Researcher: The target is a DUF2237 domain-containing protein from Planctomyces sp.: MTSILNEPIKLCSLNPLTGYKRDGYCTNIEGDSGTHVVCAKVTDNFLQFTKGKGNDLITPRNGFPGLKSGDKWCLCALRWEEARKAGAAPPVDLYSTDKSALKFNNLDTYLQNKLTPQVEGLVNRLSDLRAQRQANSS

The starting antibody Fv, with heavy (HC) and light (LC) chains each numbered sequentially, is: VH: EVQLVESGGGLVQPGGSLRLSCAASGFTFDFYDMSWVRQAPGKGLEWVSLIKFYDGSTYYADSVKGRFTISRDNSKNTLYLQMNSLRAEDTAVYYCARIPHGGDERDEDVWGQGTLVTVSS VL: DIQMTQSPSSLSASVGDRVTITCQASQDISNLLNWYQQKPGKAPKLLIYDATNLETGVPSRFSGSGSGTDFTFTISSLQPEDIATYYCQQTQKLPRTFGQGTKVEIK

Modelled complex:
Amino acid sequence: MTSILNEPIKLCSLNPLTGYKRDGYCTNIEGDSGTHVVCAKVTDNFLQFTKGKGNDLITPRNGFPGLKSGDKWCLCALRWEEARKAGAAPPVDLYSTDKSALKFNNLDTYLQNKLTPQVEGLVNRLSDLRAQRQANSS
Amino acid sequence: EVQLVESGGGLVQPGGSLRLSCAASGFTFDFYDMSWVRQAPGKGLEWVSLIKFYDGSTYYADSVKGRFTISRDNSKNTLYLQMNSLRAEDTAVYYCARIPHGGDERDEDVWGQGTLVTVSS
Amino acid sequence: DIQMTQSPSSLSASVGDRVTITCQASQDISNLLNWYQQKPGKAPKLLIYDATNLETGVPSRFSGSGSGTDFTFTISSLQPEDIATYYCQQTQKLPRTFGQGTKVEIK
């Protein structure tokens, strides 16, 4: 199991517990018709955009915890690409993204959207500001 | 409102050919892997074939490999199964099925009502 | 191919009985196993996905458990409308093989 960087794939997230097998890894599973291999730190913009396309990642349900901005999740590669074309793609953790993601985009595309410490800090800060606004408006 | 409707079943002689169609409606057909599953009279379910939506890659059970061809026409929202060199053991109800993306998207599992293929002299 | 072995091949039980069906995979499939119900003359209907998760609208008397190679499907209190054949299917690898089925009847 190798990442898009040709290294052993790293953990995406245990909280929330992600991965097609719910083991925290965005590994490629042959039977996974959704190809859930792109480890991304989701944003409110992405969550709202993809929900508007019929992919509701916000509402909890059986086997799915519901996501909020700042969560890391193994996204369906086609849904990540759909968001990228619309300027709504969340930043990608390249160390935790399976090499099979290259079936959907070249490496340069993922590099242009990579998760960095600076980007991670920004996403976390925006999540905190929105949580403050929701608490104040209640 | 998600529907799959199979057609093209019938009686055919051994060695003959038949093409099944599956008309899809109520969902974005292009985004789904599609499958054929068959059931011989009085028997269990047997997976037959699958076509992946992303790159059109096809997969077949050993029992049909080389004789059956799965294909799709996204402009017509239609899945096909071309069956050649038919044998008596191919007699079955053939179901069309949409493969859910699974996990986070939790799409509804959808099957057609089936079409009967009878291979008999 | 991954072989799926169901047990028993048939059973007969009274209304209200607890019914248990097992499914064994020839290799580790994690939790990637579905359970289907098929009533005579109808297409199969998904009841449980990924070993333990009830599909929307499925009564809570149905449940699933297990991981790895050994899986169990349970009807906690059998009802007359539960007369059907039940199939497991692994979804880890292609082909997505089915078990041979378990026919459930009412005494």

Modeller: All structures and binding outcomes here are computed predictions, not measurements.

Researcher: The first design has leucine in place of HC Phe31, tyrosine in place of LC Asn31 and tryptophan in place of LC Leu32. The originals respectively rest on target Leu78, graze Lys21 and lie against Tyr20. What happens?

Modeller: It is a far poorer predicted binder, so the start remains the baseline. Leucine keeps target Leu78 and tyrosine skims Asn62 and Gly63, but tryptophan finds no steady partner. HC Glu105 also loses its salt bridge to target Arg79. Tryptophan may be too bulky, though its effect isn't isolated.

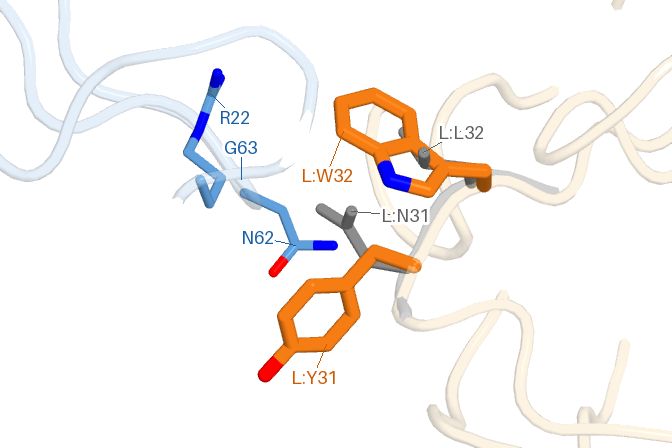
LC Trp32 and Tyr31 (orange) appear with the overlaid old side chains (gray) and target Arg22, Asn62 and Gly63 (blue). These views use one predicted model apiece and draw its polar contacts as dashes; the description keeps to bonds found in a majority of the models.

Researcher: What about leucine in place of HC Gly103, asparagine in place of LC Ser30 and isoleucine in place of LC Leu32? Glycine grazes target Arg22, serine meets Lys21 and Leu32 meets target Tyr20.

Modeller: This is a much poorer predicted binder and is dropped. It has no reliable placement on the target, so contacts cannot explain why.

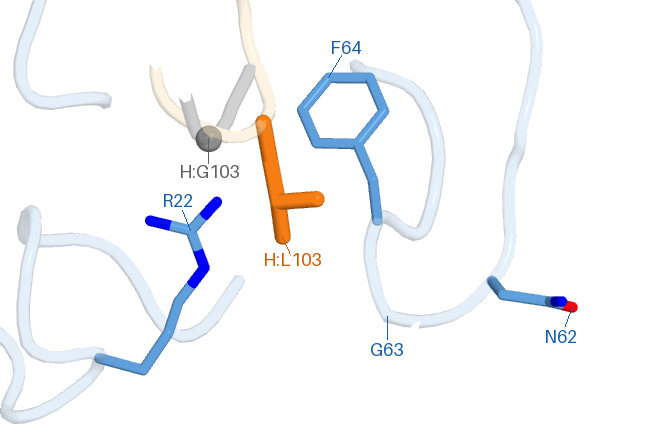
Leucine in place of HC Gly103 is shown with target Arg22, Asn62 and Phe64.

Researcher: And arginine in place of HC His101, which lies against target Gly34?

Modeller: That gives a better predicted binder and a new baseline. Arginine forms a backbone-to-backbone hydrogen bond with Gly34, while HC Lys52 bonds to target Glu30's backbone. These gains probably outweigh placing a positive charge near target Arg79.

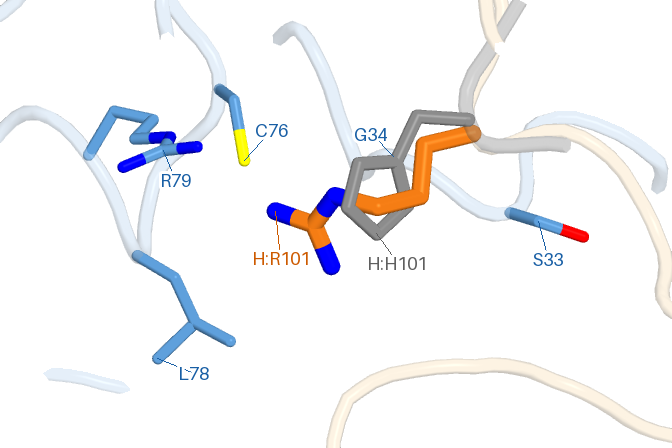
Arginine in place of HC His101 is shown with target Gly34 and Arg79.

Researcher: LC Asn31 only brushes target Lys21. How does isoleucine in its place fare?

Modeller: The design is a better predicted binder, and isoleucine is kept. It nestles against target Lys21 and Arg22, plausibly because the hydrocarbon stems of these charged residues suit a nonpolar neighbour.

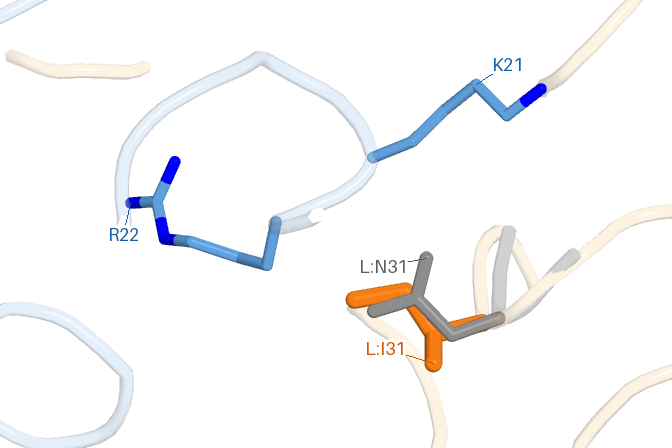
Isoleucine in place of LC Asn31 is shown with target Lys21 and Arg22.

Researcher: What of aspartate in place of HC Glu105, which now just grazes target Arg61?

Modeller: Predicted binding is essentially unchanged, so the baseline stands. Aspartate forms a salt bridge with target Arg79, apparently not enough alone.

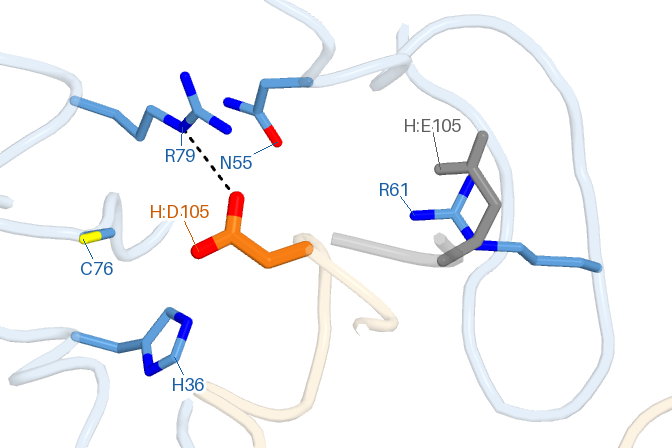
Aspartate in place of HC Glu105 is shown with target Arg61 and Arg79.

Researcher: Suppose that substitution comes with arginine in place of HC Lys52 and tyrosine in place of HC Phe53. Lysine now skims target Glu30, and phenylalanine rests on Leu78.

Modeller: Together they make a better predicted binder, and all three enter the baseline. Arginine hydrogen-bonds to target Glu30's backbone. Tyrosine keeps Leu78 and bonds to Thr35, while aspartate pairs with Arg79 and makes a backbone hydrogen bond to Arg61. The added polar contacts may act together; no single substitution can take the credit.

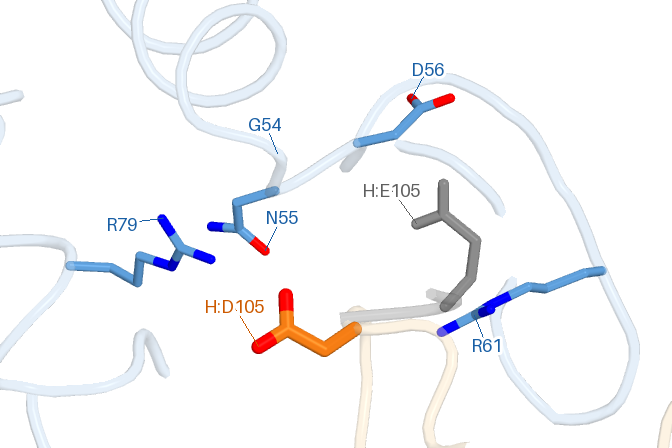
Aspartate in place of HC Glu105 is shown with target Asn55, Arg61 and Arg79.

Researcher: Next, HC has leucine in place of both Ile99 and Asp104, and serine in place of Asp107. Ile99 contacts target Ser33, Asp104 lies against target Leu57 and Phe64 with a backbone bond to Arg61, and Asp107 has no steady partner.

Modeller: It is a poorer predicted binder and is set aside. HC Leu99 scarcely reaches target Ser33, HC Leu104 moves to target His36, Trp73 and Cys74, and serine stays unengaged. The new nonpolar contacts seemingly fail to replace the old ones.

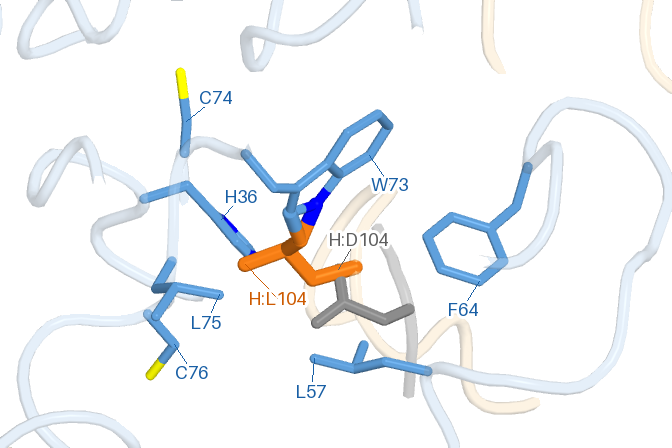
Leucine in place of HC Asp104 is shown with target His36, Trp73 and Cys74.

Researcher: How about valine in place of HC Tyr54, tryptophan in place of LC Tyr49 and phenylalanine in place of LC Arg96? Tyr54 rests on target Thr35 and Phe104; the LC pair hydrogen-bond to the backbones of target Asn62 and Gly31, respectively.

Modeller: The baseline stays, as this is a poorer predicted binder. Valine retains only target Phe104, tryptophan leans on Gly63, and phenylalanine on Glu30 and Gly31. Both LC side-chain bonds disappear, as does HC Tyr53's bond to target Thr35, suggesting that these polar sites prefer hydrogen-bonding partners.

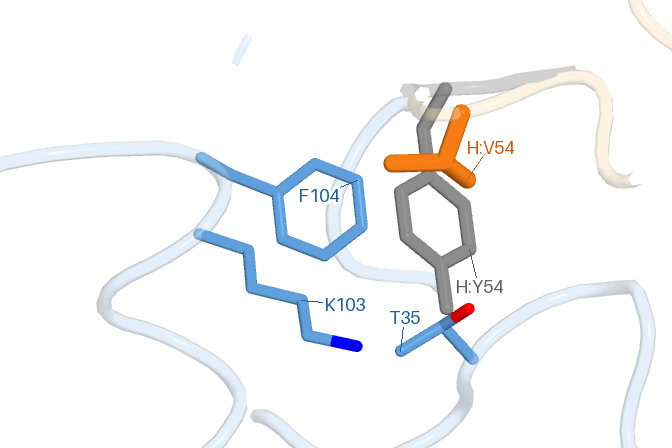
Valine in place of HC Tyr54 is shown with target Thr35, Lys103 and Phe104.

Researcher: And tyrosine in place of HC Asp107, which makes no lasting target contact?

Modeller: A far poorer predicted binder results, and it is discarded. Tyrosine bonds to target Asn62's backbone, but the antibody shifts, separating HC Asp33 from target Ser33 and breaking HC Arg52's bond to target Glu30. The shift probably costs more than the new bond provides.

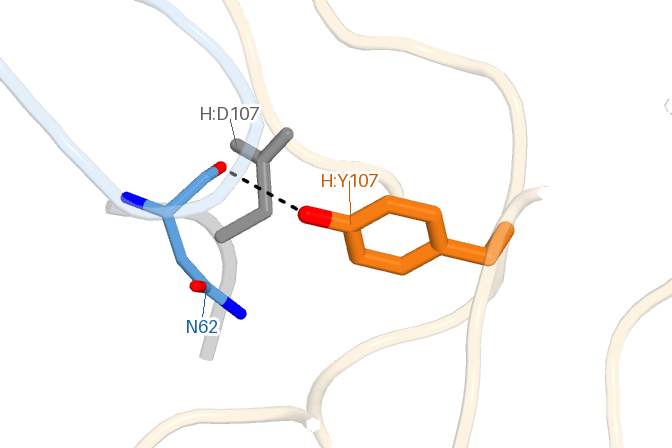
Tyrosine in place of HC Asp107 is shown with target Asn62.

Researcher: Consider phenylalanine in place of HC Gly103, asparagine in place of HC Asp104 and serine in place of LC Leu94. Glycine skims target Arg22, His36 and Arg61; aspartate holds Leu57, Phe64 and Arg61; leucine rests on Glu30 and bonds to it through its backbone.

Modeller: This is a poorer predicted binder, so none is kept. Phenylalanine spreads across a target patch including Tyr20, Arg22, His36 and Trp73. Asparagine adds a hydrogen bond to Trp73, and serine to Glu30. However, HC Asp105 loses its salt bridge and LC Thr91 its backbone bond to target Tyr20, which may outweigh those gains.

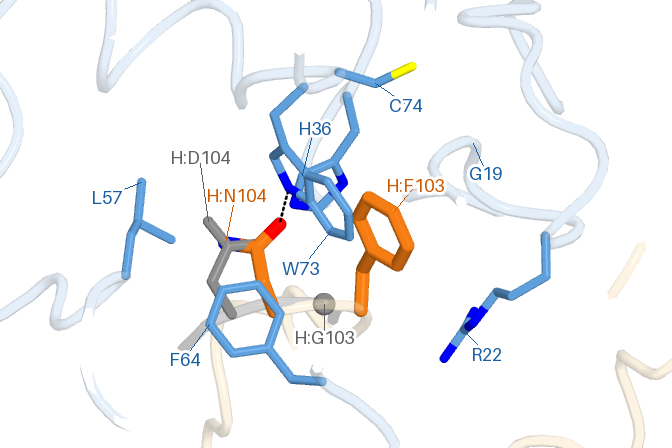
The substituted HC Phe103 and Asn104 are shown with target Arg22, His36, Phe64 and Trp73.

Researcher: What about lysine in place of HC Arg52, tyrosine in place of HC Arg106 and glycine in place of LC Leu94? Arg52 and Leu94 both engage target Glu30, while Arg106 grazes target Arg61.

Modeller: It is a poorer predicted binder, leaving the baseline intact. Lysine and glycine preserve the hydrogen bonds to Glu30, but leucine's side-chain contact is gone and tyrosine finds no steady partner. Lost packing is one possible cause.

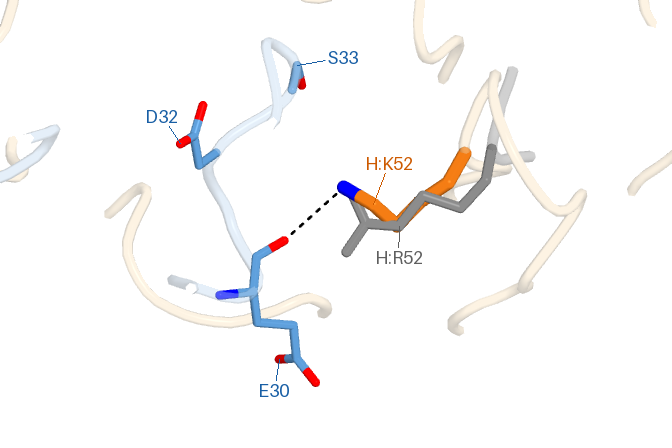
Lysine in place of HC Arg52 is shown with target Glu30, Asp32 and Ser33.

Researcher: And phenylalanine in place of HC Tyr59, which hardly reaches target Glu30?

Modeller: It is neither a better nor a poorer predicted binder, so tyrosine stays. The contact remains marginal, suggesting that the hydroxyl contributes little.

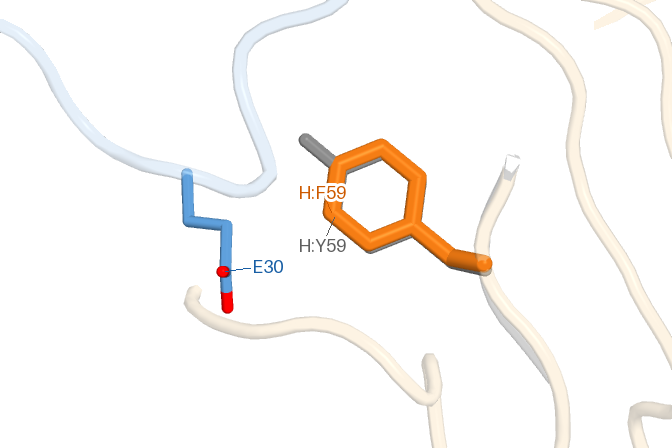
Phenylalanine in place of HC Tyr59 is shown with target Glu30.

Researcher: LC Gln92 bonds backbone to backbone with target Gly31. What does histidine do in its place?

Modeller: It gives a comparable predicted binder and isn't adopted. The bond survives, presumably because it needs no particular side chain, and added contact with target Ile29 brings no clear benefit.

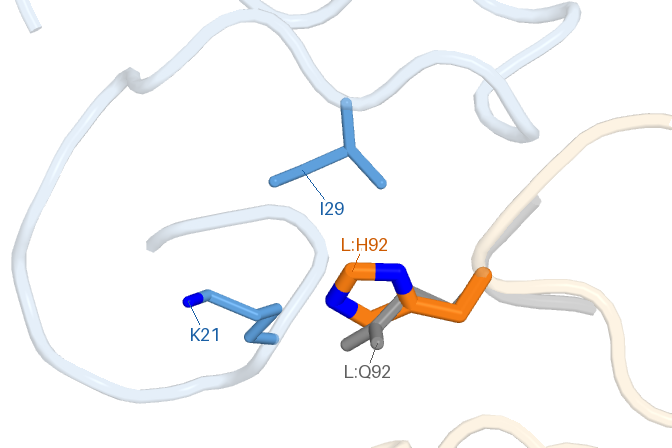
Histidine in place of LC Gln92 is shown with target Lys21 and Ile29.

Researcher: How about threonine in place of HC Tyr53, asparagine in place of HC Gly102 and tyrosine in place of LC Leu94? The originals respectively engage target Thr35 and Leu78, brush His36 and hold Glu30.

Modeller: That is a poorer predicted binder than the baseline, which stands. Threonine loses target Thr35 and hardly reaches Leu78, asparagine makes a backbone bond to His36, and tyrosine covers Glu30 and Gly31 without the former backbone bond. HC Arg101 also loses its bond to target Gly34. Any of these losses could contribute.

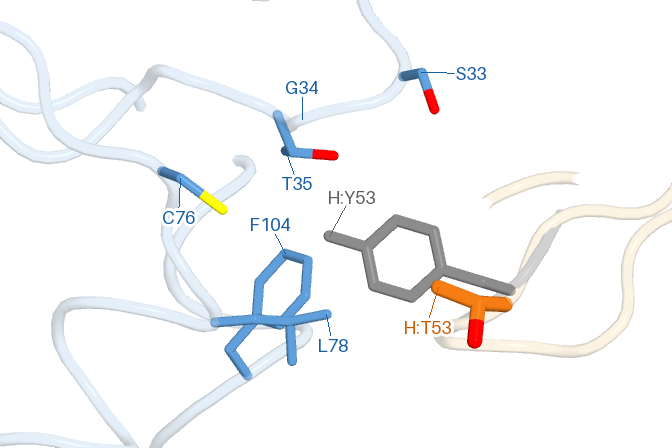
Threonine in place of HC Tyr53 is shown with target Gly34, Thr35 and Leu78.

Researcher: Which design is best overall?

Modeller: The one carrying HC Arg52, Tyr53, Arg101 and Asp105 with LC Ile31. It has a confidently modelled interface and is a far better predicted binder than the start: VH: EVQLVESGGGLVQPGGSLRLSCAASGFTFDFYDMSWVRQAPGKGLEWVSLIRYYDGSTYYADSVKGRFTISRDNSKNTLYLQMNSLRAEDTAVYYCARIPRGGDDRDEDVWGQGTLVTVSS VL: DIQMTQSPSSLSASVGDRVTITCQASQDISILLNWYQQKPGKAPKLLIYDATNLETGVPSRFSGSGSGTDFTFTISSLQPEDIATYYCQQTQKLPRTFGQGTKVEIK

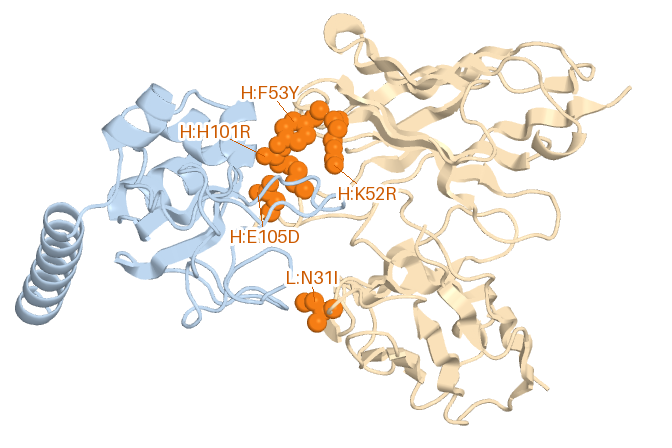
The final complex shows the target in pale blue and the binder in pale orange, with changed side chains as orange spheres.

Researcher: What does this target want from a binder?

Modeller: The predictions favor hydrogen bonds along target Glu30 to Thr35, from HC Asp33, Arg52 and Tyr53, LC Arg96, and the backbones of HC Arg101 and LC Gln92 and Leu94. They favor aliphatic side chains at LC 31 and 32 against target Tyr20 to Arg22, aromatics at HC 53 and 54 against target Leu78 and Phe104, and LC Tyr49 bonding to target Asn62. Short acidic residues suit HC 104 and 105, beside target Phe64, Arg61 and Arg79.

Only HC Arg101 and LC Ile31 show gains in isolation. The predictions argue against tyrosine at HC 107 and, less certainly because substitutions come grouped, against enlarging HC Gly102 or Gly103, replacing LC Leu32 or Leu94, or trading hydrogen bonds for nonpolar bulk.